# Side-chain edits in a minibinder for an AAA+ ATPase domain-containing protein

The target was an AAA+ ATPase domain-containing protein from Bacillota.

Target sequence: MNTKRTVFLISGPPGAGKSTLADKICKSMDGLCVHIEGDLLYNLVKKGWVHPCDDLDNFFLNVLWDNIVALVENFTNNNMNVVTDYVFSIEQIFSVIDRIKNLDINIKIIVIKSDINILINRDKERSGVAYVGEDRIRQIVKDFNSNKFPERLILENNDADLGDLVNIVLNEGRFTVN

Starting binder sequence: MTRRERFERVVEEVLEKFKSRASPERIEALRRLFYRLADAFLEFGFPLGEFREGIEGIARIYVR

Structure prediction before any mutation:
């Protein structure tokens, strides 16, 4: 009867499939589950919006972290599971965890890794402002990979079956950090 | 030497590599960040070698 809720924090470079995996995990959970898309939450700012790379004093990013923590606290206090995805750096993800670790929850971290050619091909299928371009994708991935996450947390996604990825996340203990 | 002391030693070794390339204020900001990351790696049992690689990567980005 006393079922601990689970909070998943999913990171990975753009195009790695974070939001798709997060949505599927959420829909596979027992009980209520909320999917927090970090990019959508960041983009609630409609006037004065600044690209995260240009947020030089981290004002908007710090607001994002505060909102994620507040939402996690509220939803888990209401007996809901939470799946959050964002392009978290290692320091960002552990800073968020430090703020939620005293809640009575299970915490899982997943860092998606995809082959660079898969990410480039997915970018080519984007339209309008979502298209980034191969050279920019390579730079973003290089910068992301400079932020080395522990190997235990790495989930390979090279067009793997989504159901298999969900089973790995839910059933392998290596993603649990508490 | 304790496991925590080993992590702290790695922090200082990495900061030494970058101290001539950044202001004392930026080096101190990195020190605070790296000690917080050390706390996380110790708490969750992540390897020291991966910690070193991680904070070296952060330092390269931060001092650019």
């Amino acid at each position: 009867m006393n079922t601990k809720r689970t909070v998943f924090l999913i990171s990975g470079p753009p195009g790695a499939g974070k939001s798709t995996l997060a949505d599927k995990i959420c829909k596979s959970m027992d009980g209520l589950c909320v999917h927090i898309e970090g990019d959508l939450l960041y983009n609630l700012v409609k006037k004065g919006w600044v690209h995260p790379c240009d947020d030089l004093d981290n004002f908007f990013l710090n607001v994002l972290w505060d909102n994620i923590v507040a939402l996690v606290e509220n939803f888990t206090n209401n007996n809901m599971n939470v799946v959050t995805d964002y392009v978290f750096s290692i320091e960002q993800i552990f800073s968020v965890i430090d703020r939620i670790k005293n809640l009575d929850i299970n915490i899982k971290i997943i860092v998606i890794k995809s082959d660079i050619n898969i990410l480039i091909n997915r970018d080519k299928e984007r339209s309008g402002v979502a298209y980034v371009g191969e050279d920019r994708i390579r730079q973003i991935v290089k910068d992301f990979n400079s932020n080395k996450f522990p190997e235990r947390l790495i989930l390979e996604n090279n067009d793997a079956d989504l159901g298999d990825l969900v089973n790995i996340v839910l059933n392998e203990g290596r993603f649990t950090v508490n | 030497m304790t496991r925590r002391e080993r992590f702290e030693r790695v922090v200082e070794e990495v900061l030494e590599k970058f101290k001539s390339r950044a202001s004392p204020e930026r080096i101190e900001a990195l020190r605070r960040l790296f000690y917080r990351l050390a706390d996380a790696f110790l708490e969750f049992g992540f390897p020291l070698g991966e910690f070193r690689e991680g904070i070296e990567g952060i330092a390269r980005i931060y001092v650019r």

All structures and binding outcomes here were predicted from modelled interfaces, and none was measured.

Variant 1. Consider G to Y at position 57, which was predicted to worsen binding greatly. In the starting design, the first parent sequence, this glycine in helix 3 only grazed target S146. With tyrosine, the binder could not be placed reliably, perhaps because there was no room for a ring. Glycine was retained.

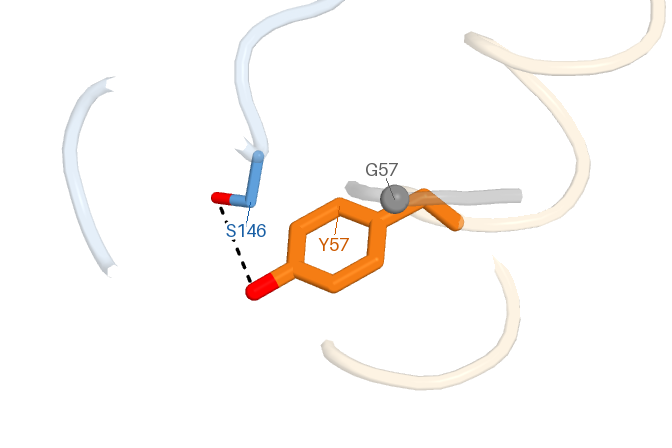
G to Y at position 57 near target S146, with the old side chain gray, the new one orange and target residues blue. Dashes in these pictures mark polar contacts in a single prediction; some don't hold up in repeat predictions, and the text doesn't count them.

Variant 2. F to R at position 44, within the binding region of helix 2, had a roughly neutral influence on predicted binding. Arginine kept the packing against target F94 and V177 and the backbone hydrogen bond to target R152. It lost target I97 but hydrogen-bonded to the V177 backbone, possibly in compensation. Elsewhere, binder E43 lost its salt bridge to target K101, and binder I61 its packing against target S146. The edit was not kept.

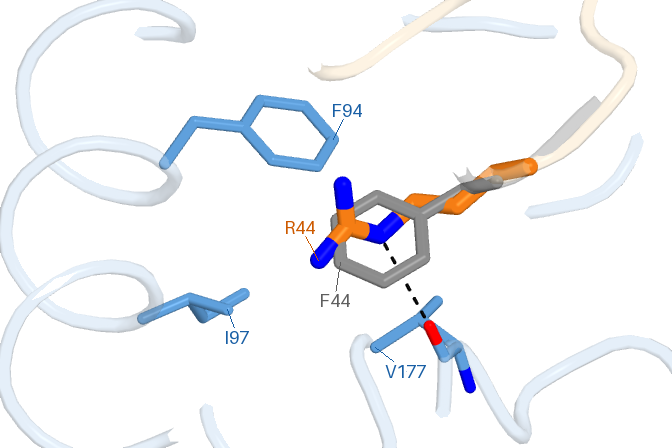
F to R at position 44, with target F94, I97 and V177.

Variant 3. A to Y at position 40 in the binder was expected to leave affinity essentially intact. Alanine in helix 2 rested against target F94, and tyrosine reached target D98 as well. The added contact brought no evident benefit, and the parent sequence stood.

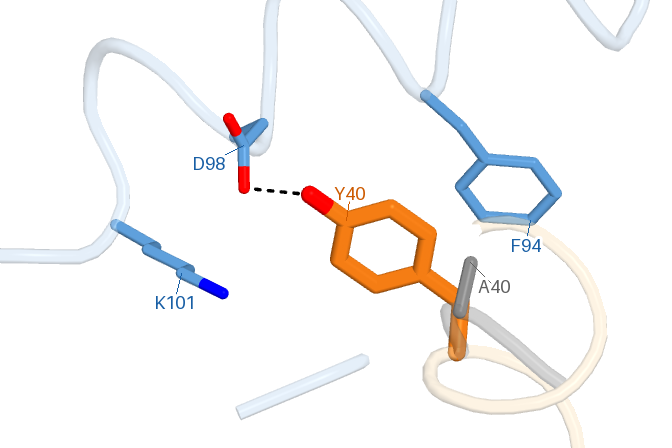
A to Y at position 40, with target F94, D98 and K101.

Variant 4. Consider F to L at position 46, which sharply worsened predicted binding. From the loop between helices 2 and 3, phenylalanine nestled against target F94, P150, R152 and L153. Leucine gave no dependable complex. It is also hydrophobic, so the ring's size and flat shape probably mattered. The edit was dropped.

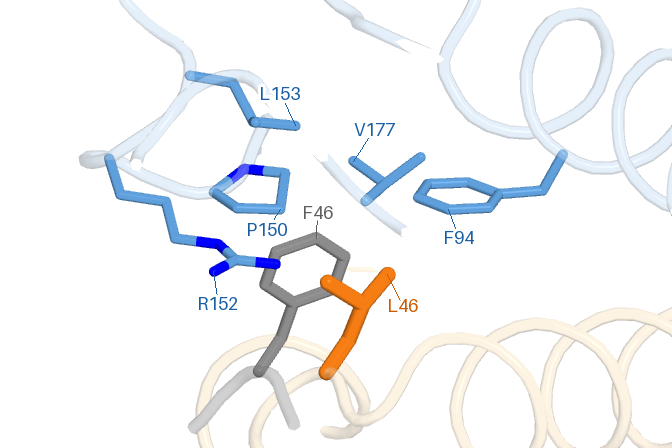
F to L at position 46, with target F94, P150, R152 and L153.

Variant 5. F to R at position 44 with F to L at position 46, both within the binding region, strongly disfavored modelled binding. Both rings had lain against target F94, and without them the binder's placement was uncertain. The leucine edit had been damaging alone and could account for the loss. Neither edit was kept.

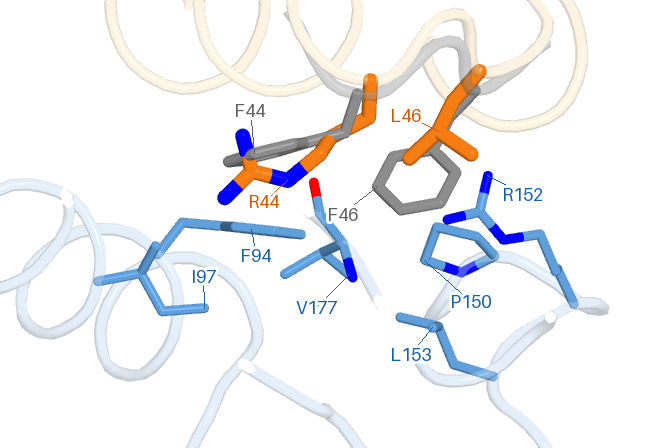
F to R at position 44 and F to L at position 46, overlaid on the parent pose, with target F94, I97 and P150.

Variant 6. E to D at position 50 in the binder was expected to leave affinity about the same. The shorter acid in helix 3 still touched target P150 and hydrogen-bonded to the backbone of target E151. It gave up packing against E151, which therefore seemed dispensable. The parent sequence kept glutamate.

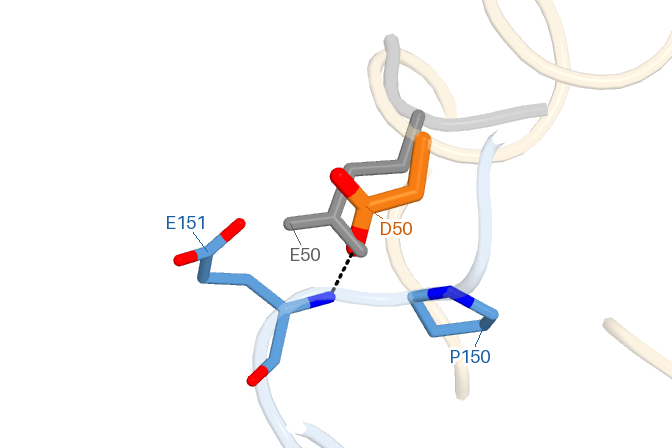
E to D at position 50, with target P150 and E151.

Variant 7. Consider A to R at position 40, which improved predicted binding. Arginine preserved the contact with target F94 and added packing and a salt bridge with target D98, despite the like charge of target K101 nearby. Binder F41 also gained contact with target F94. Since tyrosine had reached D98 without benefit, charge pairing was the likely advantage. This variant became the parent sequence.

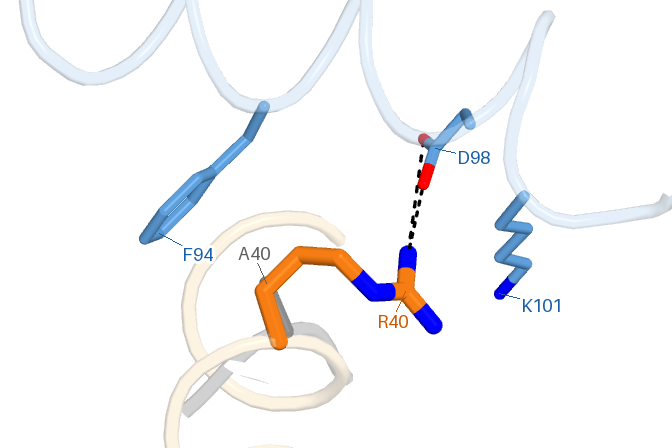
A to R at position 40, with target F94, D98 and K101.

Variant 8. F to M at position 41, within the binding region of helix 2, heavily disfavored predicted binding. The ring had lain against target I90, F94 and P150, whereas methionine yielded no trustworthy arrangement. A flexible chain may have covered this nonpolar patch less well than a rigid ring. Phenylalanine stayed.

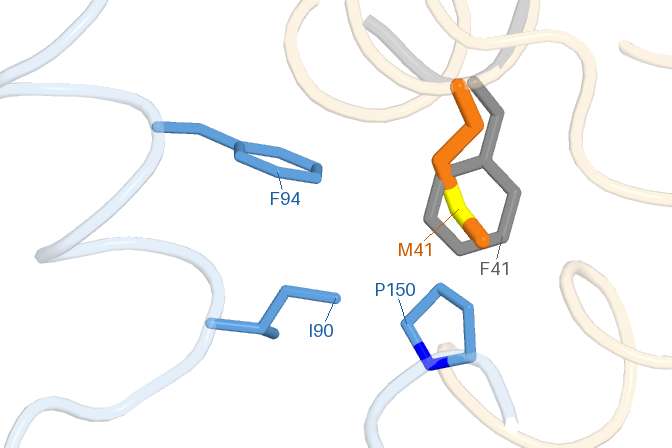
F to M at position 41, overlaid on the parent pose, with target I90, F94 and P150.

Variant 9. F to R at position 44 and G to A at position 57 in the binder were expected to lower affinity greatly. Phenylalanine had contacted target F94, I97 and V177, and glycine had brushed target S146. The new contacts could not be established. Variants 1 and 2 suggested crowding at position 57, but R44 had not been tried alone beside binder R40, which might repel it. Both edits were discarded.

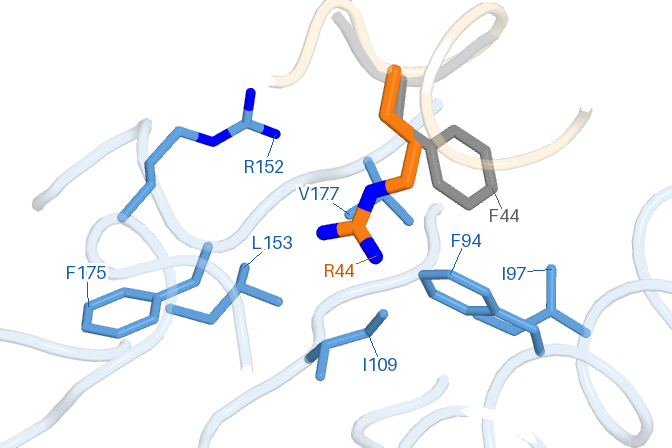
F to R at position 44, overlaid on the parent pose, with target F94, I97, R152 and V177.

Variant 10. Consider F to R at position 46, which made computed binding far worse. No credible complex emerged to replace the ring's contacts with target F94, P150, R152 and L153. Burying a positive charge on this largely nonpolar surface, close to R152, was probably costly. The parent sequence was unchanged.

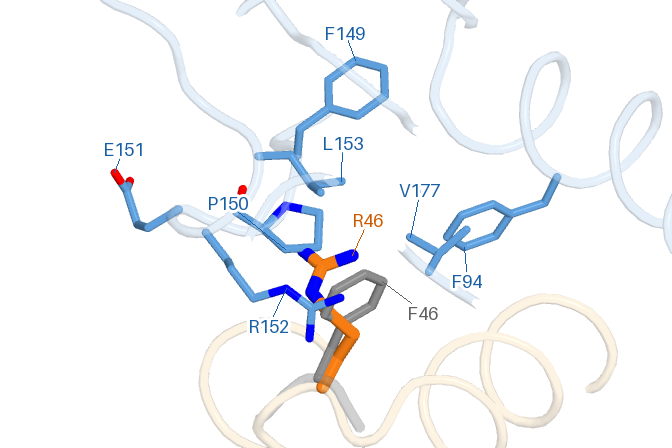
F to R at position 46, overlaid on the parent pose, with target F94, P150, R152 and L153.

Variant 11. F to V at position 41, within the binding region, was predicted to disfavor binding severely. The binder's position was left unresolved. Valine is short and branched, so it probably could not span target I90, F94 and P150 as the ring had, and it also suits helices poorly. It was not adopted.

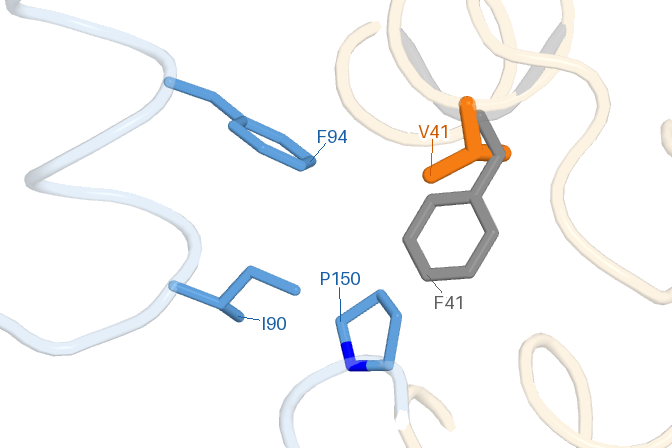
F to V at position 41, overlaid on the parent pose, with target I90, F94 and P150.

Variant 12. F to L at position 44 and F to M at position 46 in the binder were expected to reduce affinity steeply. The rings had together covered target F94, I97, P150, R152, L153 and V177, and their replacements gave no reliable fit. Hydrophobicity alone seemed insufficient, although neither edit was isolated. Both were set aside.

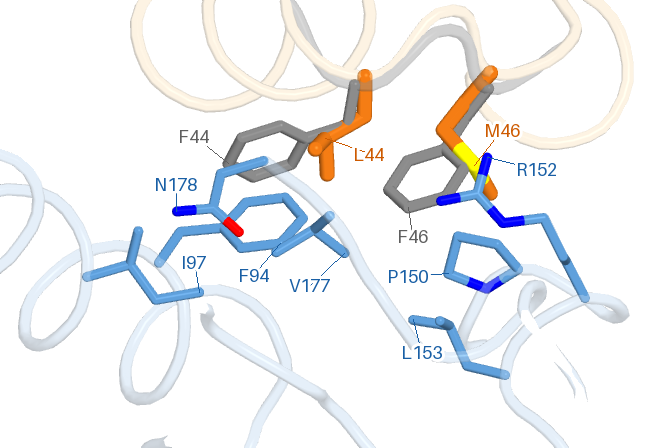
F to L at position 44 and F to M at position 46, overlaid on the parent pose, with target F94, I97 and L153.

Variant 13. Consider G to A at position 54, which was predicted to improve binding. Glycine in helix 3 had lightly touched target S146 and K148, while alanine brushed target I90 and K148. Binder I58 gained packing against target E91 as binder L37 lost it. These small shifts did not clearly explain the gain, though alanine may have steadied the helix. The parent sequence now carried R40 and A54.

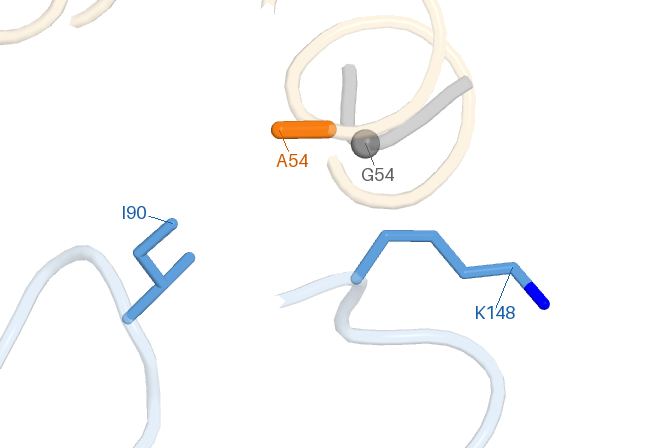
G to A at position 54, with target I90 and K148.

Variant 14. F to L at position 46, within the binding region of this new parent sequence, again strongly disfavored predicted binding. Without the ring against target F94, P150, R152 and L153, no convincing complex was obtained. Binder R40 and A54 evidently could not compensate, and the edit was rejected.

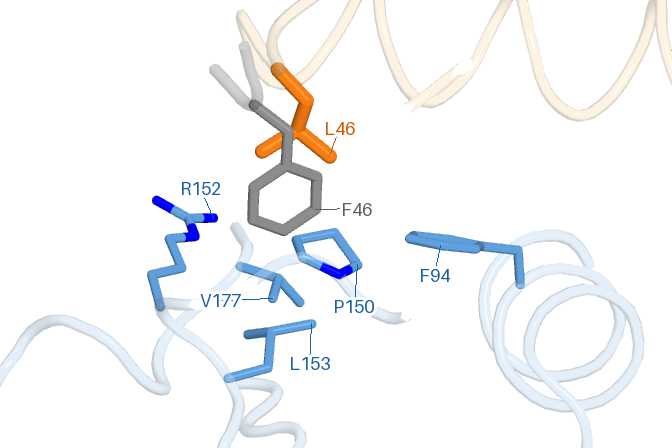
F to L at position 46, with target F94, P150, R152 and L153.

Variant 15. F to Y at position 46 in the binder was expected to lower affinity drastically. Tyrosine preserved the ring that had met target F94, P150, R152 and L153, yet the binder's placement became doubtful. The added hydroxyl may have lacked space or a hydrogen-bonding partner. Phenylalanine was retained.

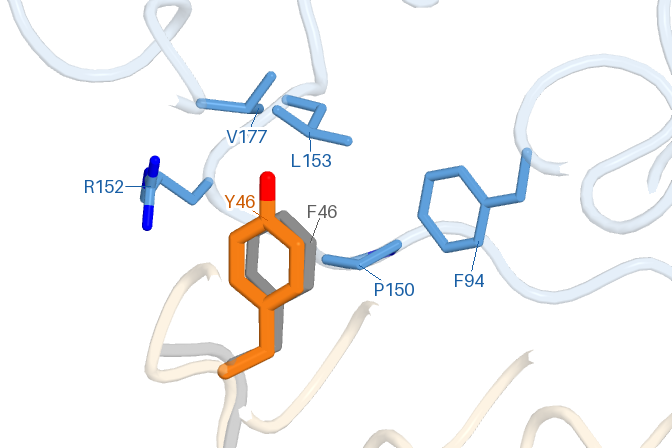
F to Y at position 46, overlaid on the parent pose, with target F94, P150, R152 and L153.

Variant 16. Consider F to M at position 46 with I to K at position 58, which together greatly worsened modelled binding. The pair removed the loop's ring from target F94 and its neighbors, and put a charge where isoleucine in helix 3 had met target I90 and E91. No dependable structure resulted, and either edit could have been responsible. Neither was carried forward.

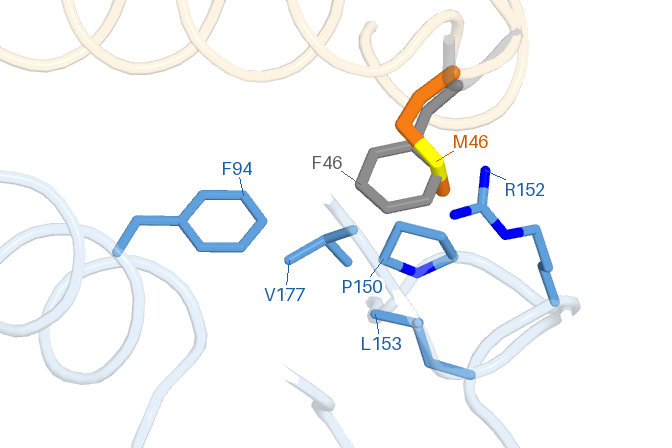
F to M at position 46, overlaid on the parent pose, with target F94, P150, R152 and L153.

Variant 17. I to K at position 61 and Y to K at position 62, both in helix 3, favored predicted binding. Isoleucine had only skimmed target S146, and tyrosine had made no consistent target contact. Both lysines formed salt bridges with target E91, and binder K61 also hydrogen-bonded to target N147, while binder F41 lost its packing against target I90. Charge complementarity plausibly explained the gain, though neither lysine could be credited alone. Both were kept.

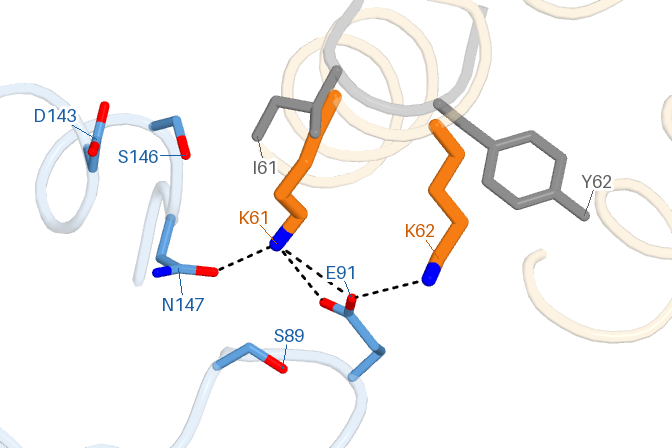
I to K at position 61 and Y to K at position 62, with target E91, S146 and N147.

Variant 17 was the best design overall, combining binder R40, A54, K61 and K62. Its predicted binding was far better than that of the starting design, and its interface was modelled with confidence.

Final binder sequence: MTRRERFERVVEEVLEKFKSRASPERIEALRRLFYRLADRFLEFGFPLGEFREAIEGIARKKVR

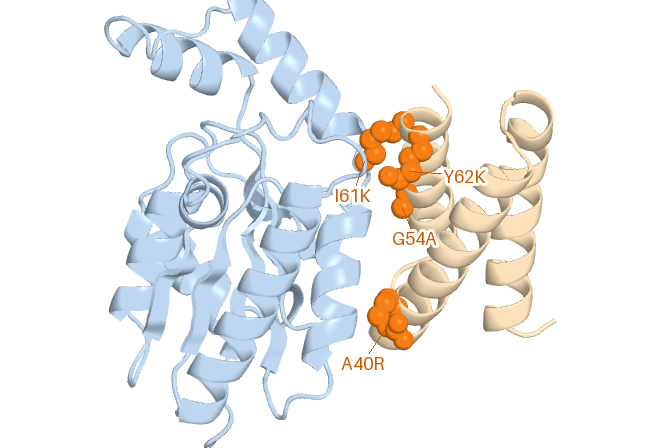
The final complex, with the target pale blue, the binder pale orange and side chains that differ from the start as orange spheres.

For this target, the predictions favored an aromatic core of binder F41, F44 and F46 against the surface formed by target F94, I97, P150, R152, L153 and V177. Around that core they favored positive side chains facing target acids: arginine at position 40 for D98, and lysines at positions 61 and 62, tested as a pair, for E91. Alanine was preferred to glycine at binder position 54, and either acid at position 50 could hydrogen-bond to the backbone of target E151.

The predictions argued against replacing binder F41 or F46, even with similar side chains. Position 44 was more forgiving, accepting arginine as a lone edit in the starting design. Glycine at position 57 and isoleucine at position 58 remained the safer choices, although the evidence against alanine at 57 and lysine at 58 came only from paired edits.